# Replacements in a minibinder against an archaeal IrrE N-terminal-like domain protein

The target was an archaeal IrrE N-terminal-like domain-containing protein.

Target sequence: MKRRLTIINRSKFKTKDIEEIILGLLAGQEAPSFYLICEDVFSCKGIALTNLDKPTIIIFIQDLGQFAKTFVHELTHIQQQAKGYQNEDEAKQKEREIVID

Starting binder, 89 residues: NSEEKDFVFRKVIERIVEYLVRIMEEIEGFSEEEQIELLEERAETLVREYGKEYGFSEDEVEKLIDVLAKIIKSLVALAAGNDYTEIED

This is the structural model for those sequences.
């Protein structure tokens, strides 16, 4: 059964580029369906809303490399919540494992 | 220290947005413009309450209100089935 992801892209970046990054990062990953809201840059990089009926990720995109790292960070919180825990250090470690360039 | 401030901003936005989503269910019958107006008014109230609690400057309060207004418009659009793309993997 395929996972459905709903994206609202309010950023200046192209939705196709965002989709390509997400699909690459989700390959082989176990995660529930979620909403993704992409906004233009802000001081906070991303937020995971894990207590909603449908998990939601909000990312304030500065550039696509940062988007990829922030997405992995917030996705980790979604995955943790599905397993019944939260760990910020784990999310930071997963983010650091993403190599850009 | 900016790392602690960023963490506090994240938590405040998380708490406010989770609350706003619950309100959105109660006002589904309102027009999108009415929903946005009500949610923005409630968000501003909450940001100012958190600002008193955490000692945010007026500039920080205004920035949080502004970002929440953007998030609210996205949430209302999502609920209305507008401006989104679906993907499957």
């Amino acid at each position: 059964m395929k996972r459905r992801l709903t994206i609202i892209n309010r950023s200046k970046f192209k939705t196709k580029d965002i989709e390509e990054i997400i699909l690459g990062l989700l390959a082989g990953q176990e995660a529930p369906s979620f909403y993704l809201i992409c906004e233009d840059v802000f001081s906070c990089k991303g937020i995971a809303l894990t207590n909603l009926d449908k998990p939601t990720i909000i990312i304030f995109i500065q550039d696509l490399g940062q988007f990829a790292k922030t997405f992995v960070h917030e996705l980790t919180h979604i995955q943790q919540q599905a397993k019944g825990y939260q760990n910020e250090d784990e999310a930071k470690q997963k983010e650091r494992e993403i190599v850009i360039d | 220290n900016s790392e602690e401030k960023d963490f506090v901003f994240r938590k405040v936005i998380e708490r406010i947005v989770e609350y706003l989503v619950r309100i959105m269910e109660e006002i589904e019958g309102f027009s999108e413009e009415e929903q946005i107006e009500l949610l923005e008014e409630r968000a501003e109230t909450l940001v100012r309450e958190y600002g008193k609690e955490y000692g945010f400057s007026e500039d920080e309060v205004e920035k949080l209100i502004d970002v929440l207004a953007k998030i609210i418009k996205s949430l209302v659009a999502l609920a209305a089935g507008n401006d989104y793309t679906e993907i499957e993997d």

Every structure and effect on binding described here was predicted by computation rather than measured.

## Lys63 to arginine

Arginine in place of the binder's Lys63 was predicted to spare affinity. This third-helix position only grazed target Phe42, and arginine kept the charge while also brushing target Ser43. The starting design remained the running best.

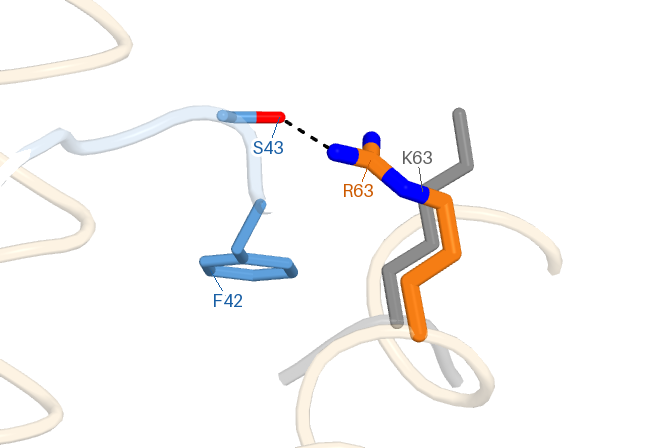
Arginine in place of Lys63 near Phe42 and Ser43, with the old side chain gray, the new one orange and target residues blue. In every panel, a dashed line is a polar contact in that particular model; the description keeps to bonds found in a majority of the models.

## Phe9 to asparagine, Ile13 to methionine, Lys63 to valine

Asparagine in place of Phe9, methionine in place of Ile13 and valine in place of Lys63 had a neutral influence on modelled binding. On the binder's first helix, Asn9 hydrogen-bonded to target Ser43, and Met13 reached target Phe42 as well as Ile47. Val63 also met Phe42, but binder Glu18 lost its hydrogen bond to target Asn51. The candidate was set aside.

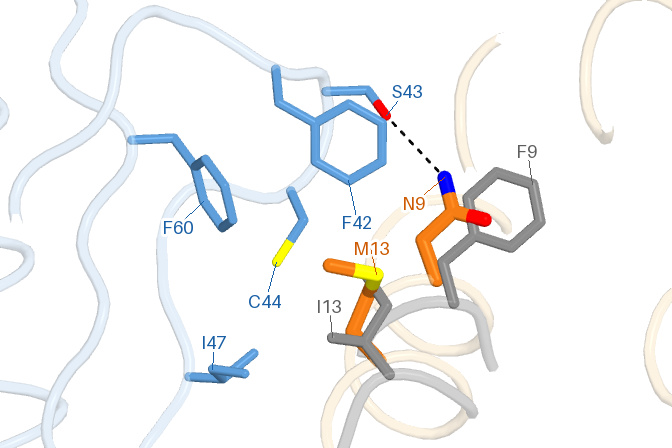
Methionine in place of Ile13 and asparagine in place of Phe9, with target Phe42, Ser43 and Ile47.

## Phe9 to valine

Relative to the running best, valine in place of Phe9 made a better predicted binder. Phenylalanine had skimmed target Ser43, and valine merely skimmed Phe42. Elsewhere, binder Ile71 gained contact with target Phe60, and binder Tyr84 with target Ile8. The smaller side chain may have let the helices settle, though its own contacts explained little. This candidate became the running best.

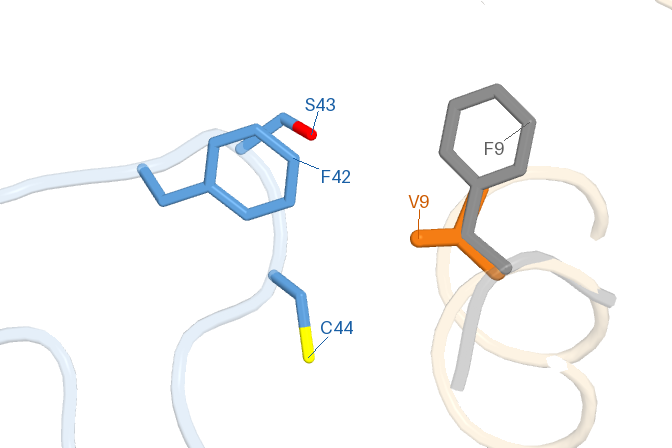
Valine in place of Phe9, near target Phe42, Ser43 and Cys44.

## Glu14 to aspartate, Leu64 to isoleucine, Lys73 to glutamate

The binder with aspartate in place of Glu14, isoleucine in place of Leu64 and glutamate in place of Lys73 was predicted to underperform the running best. Glu14 had lain against target Ile47 and Leu49, whereas the shorter aspartate met Thr50 and Asn51. Ile64 lost leucine's contact with target Phe42, and position 73 stayed peripheral. Weaker coverage of hydrophobic surface was a plausible cause, and the set was dropped.

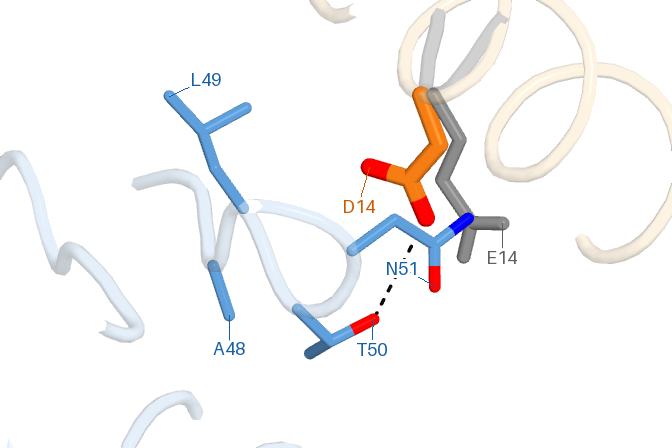
Aspartate in place of Glu14 near target Leu49, Thr50 and Asn51, with the old binder superposed on the new pose.

## Lys73 to arginine

Arginine in place of Lys73 left predicted affinity about the same and was not kept. Both positive side chains barely reached from the third helix to target Arg10. Binder Glu86 lost its salt bridge to target Arg4 without evident cost.

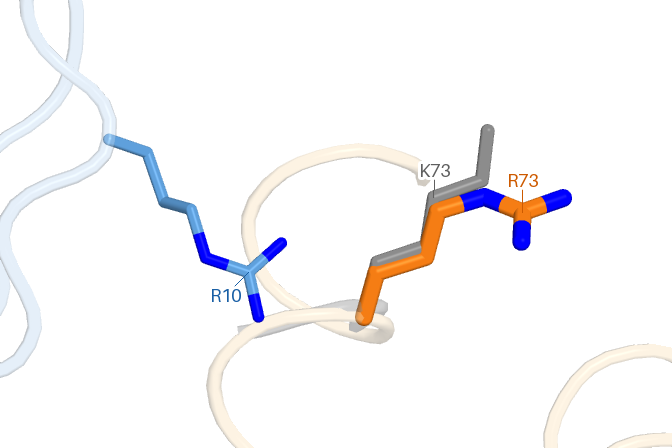
Arginine in place of Lys73, near target Arg10.

## Glu25 to tyrosine

Tyrosine in place of Glu25, on the first helix, was neutral for computed binding. It removed a negative charge near target Asp53 but made only glancing contact there, suggesting that the repulsion mattered little. Glu25 stayed.

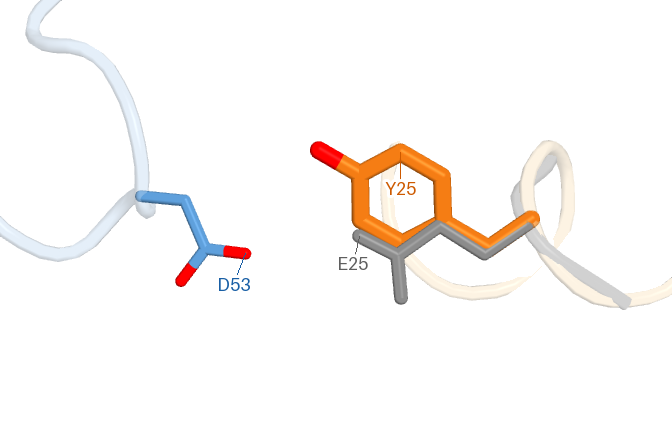
Tyrosine in place of Glu25, near target Asp53.

## Lys70 to glutamate

Glutamate in place of Lys70 gave an equivalent predicted binder. Lysine had just reached target Glu39 from the third helix. Glutamate put a like charge beside it and bridged to target Arg10, which lost its salt bridge to binder Asp83. The changes may have cancelled, and Lys70 stayed.

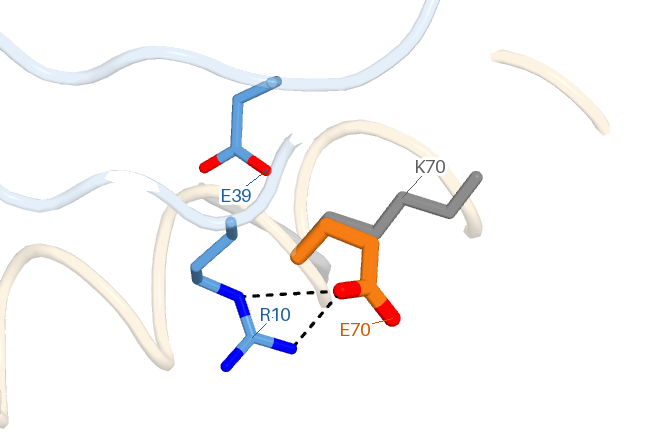
Glutamate in place of Lys70, with target Arg10 and Glu39.

## Phe7 to arginine, Glu60 to aspartate, Asp89 to asparagine

The binder with arginine in place of Phe7, aspartate in place of Glu60 and asparagine in place of Asp89 matched the running best in prediction. Positions 7 and 60 had no lasting target contact either way. At the end of the binder's strand, Asn89 traded a salt bridge to target Arg3 for a hydrogen bond and retained the backbone pairing. The candidate was not adopted.

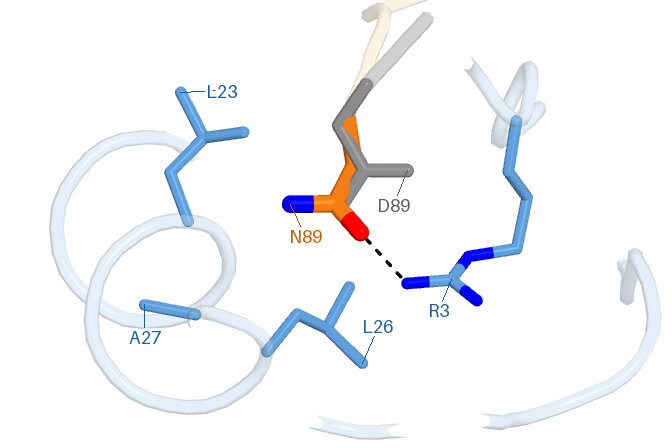
Asparagine in place of Asp89, with target Arg3, Leu23 and Leu26.

## Glu86 to methionine

Methionine in place of Glu86, in the binder's strand, was expected to preserve affinity. It still lay against target Arg4 but gave up the salt bridge and the contact with target Thr6, so that charge pair looked dispensable. The running best stood.

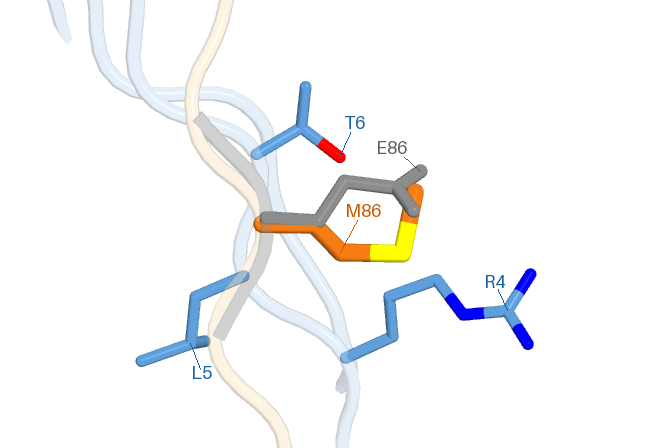
Methionine in place of Glu86, with target Arg4 and Thr6.

## Ala77 to leucine

Leucine in place of Ala77, on the third helix, disfavored predicted binding and was rejected. Both residues only brushed target Ile8 and Arg10. That arginine lost its bridge to binder Asp83 and came close to binder Lys73, but the neutral Glu70 candidate had done the same, so the contacts left the decline unexplained.

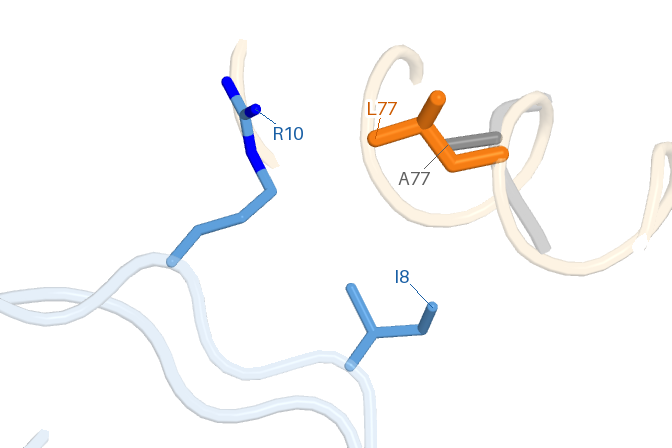
Leucine in place of Ala77, near target Ile8 and Arg10.

## Asp6 to lysine, Tyr84 to valine, Asp89 to asparagine

Lysine in place of Asp6, valine in place of Tyr84 and asparagine in place of Asp89 made a better predicted binder than the running best. Position 6 lost a faint contact with target Ser43. Val84, in the loop before the strand, kept target Thr6 but released Ile8, while binder Thr85 newly rested on target Thr15 and Glu19. Asn89 again hydrogen-bonded to target Arg3. The strand may have seated better, though no single replacement could be credited, and Asn89 had already appeared in a neutral candidate. All three were carried forward.

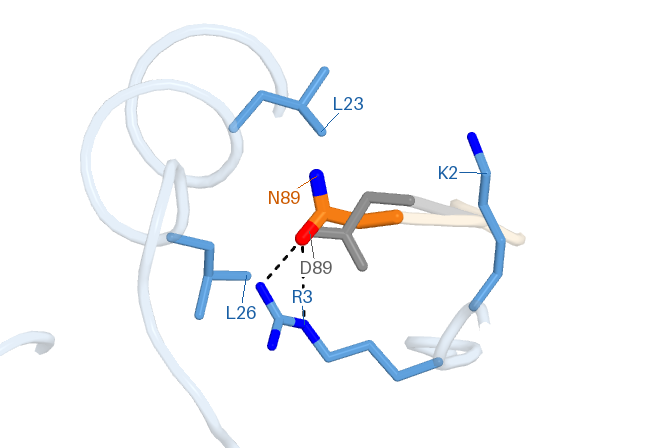
Asparagine in place of Asp89, with target Lys2, Arg3 and Leu23.

## Val67 to methionine, Ser74 to tyrosine, Ala77 to proline

The binder with methionine in place of Val67, tyrosine in place of Ser74 and proline in place of Ala77 was predicted to fall far below the running best. Val67 had covered target Phe42 and Phe60, and Ser74 had sat against target Ile37 while hydrogen-bonding to Glu39. The candidate had no reliable placement, so new contacts could not be read. Proline may have disrupted the third helix, or the larger residues crowded its binding face. None was kept.

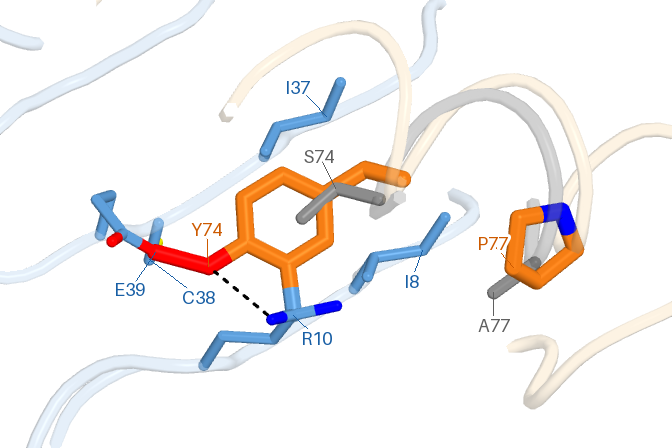
Tyrosine in place of Ser74 and proline in place of Ala77, with target Ile8, Arg10, Ile37 and Glu39.

## Leu78 to isoleucine, Ile87 to glutamate, Asn89 to glutamine

Isoleucine in place of Leu78, glutamate in place of Ile87 and glutamine in place of Asn89 severely compromised predicted affinity. Ile78 still met target Tyr35 and Ile37, and Gln89 still bonded to target Arg3. Ile87 had nestled among target Ile7, Glu19 and Leu23. Glutamate kept the backbone pairing with target Leu5 but lost Ile7 and Leu23 and faced Glu19's like charge. Charge in this largely hydrophobic site was the likeliest culprit, although it was not tested alone. The set was discarded.

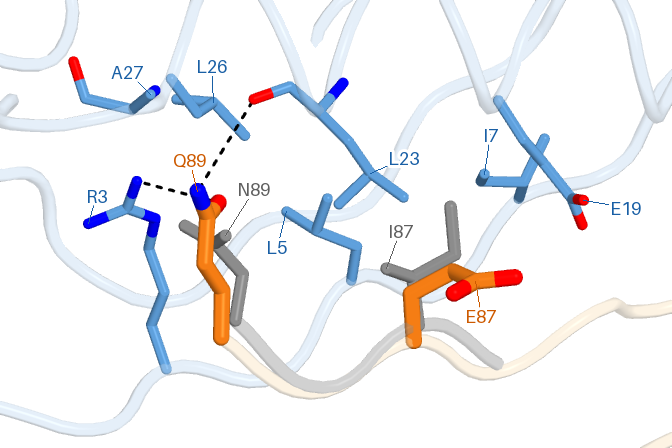
Glutamate in place of Ile87 and glutamine in place of Asn89, with target Arg3, Ile7, Glu19 and Leu23.

## Asn89 to alanine

Alanine in place of Asn89 had little influence on modelled binding. The side-chain contacts with target Arg3 and Leu23 vanished, but the backbone hydrogen bond to Arg3 survived, suggesting that the main chain mattered more here. Asn89 stayed.

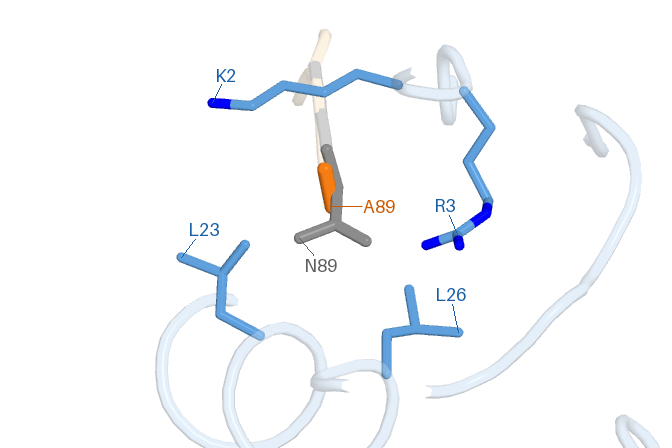
Alanine in place of Asn89, with target Arg3 and Leu23.

## Arg10 to methionine, Val21 to asparagine, Ile87 to tyrosine

Methionine in place of the binder's Arg10, asparagine in place of Val21 and tyrosine in place of Ile87 made a far poorer predicted binder. Met10 kept target Cys44 and added Ile47, while Asn21 set a polar group against target Leu52. Tyr87 lost target Ile7 and Glu19, and binder Thr85 lost target Thr15 and Glu19. The ring may have fitted poorly beneath the strand, though the blame could be shared. The candidate was dropped.

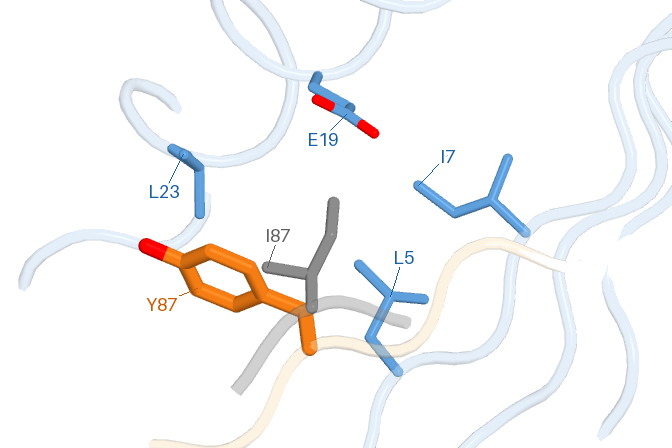
Tyrosine in place of Ile87, with target Leu5, Ile7, Glu19 and Leu23.

## Arg22 to alanine

The binder with alanine in place of Arg22 was expected to match the running best. Arginine had only skimmed target Asn51 and Leu52 from the first helix, so alanine had little to lose. Arg22 stayed.

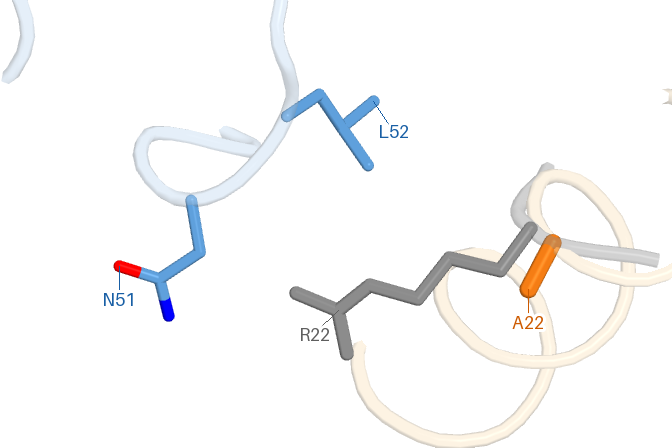
Alanine in place of Arg22, near target Asn51 and Leu52.

## The final design and what the predictions favored

The best design carried Lys6, Val9, Val84 and Asn89. It was predicted to bind far better than the starting design, with a confidently modelled interface.

Final sequence: NSEEKKFVVRKVIERIVEYLVRIMEEIEGFSEEEQIELLEERAETLVREYGKEYGFSEDEVEKLIDVLAKIIKSLVALAAGNDVTEIEN

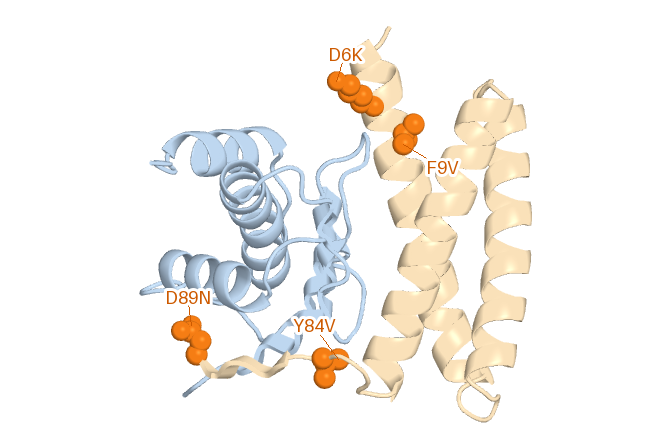
The final complex, with the target pale blue, the binder pale orange and side chains that differ from the start as orange spheres.

The predictions favored a binder strand whose residues 85, 87 and 89 paired through the backbone with target Ile7, Leu5 and Arg3. Isoleucine suited position 87, while positions 86 and 89 did not need their salt bridges.

On the helices, the favored designs covered the target's hydrophobic surface with aliphatic side chains. Binder Ile13, Val17, Val21 and the stem of Glu14 met target Ile47, Leu49 and Leu52. Binder Leu64, Val67 and Ile71 met target Phe42, Ile58 and Phe60, and binder Leu75 and Leu78 met target Ile37. Valine beat phenylalanine at position 9, alanine beat leucine at 77, and a small polar serine fitted at 74.

Changing peripheral charges at 22, 25 or 70 brought no predicted gain. The choices to avoid, each seen only in combination, were charge or an aromatic ring at 87, proline or extra bulk on the third helix's binding face, and replacements at 14 or 64 that gave up hydrophobic contact.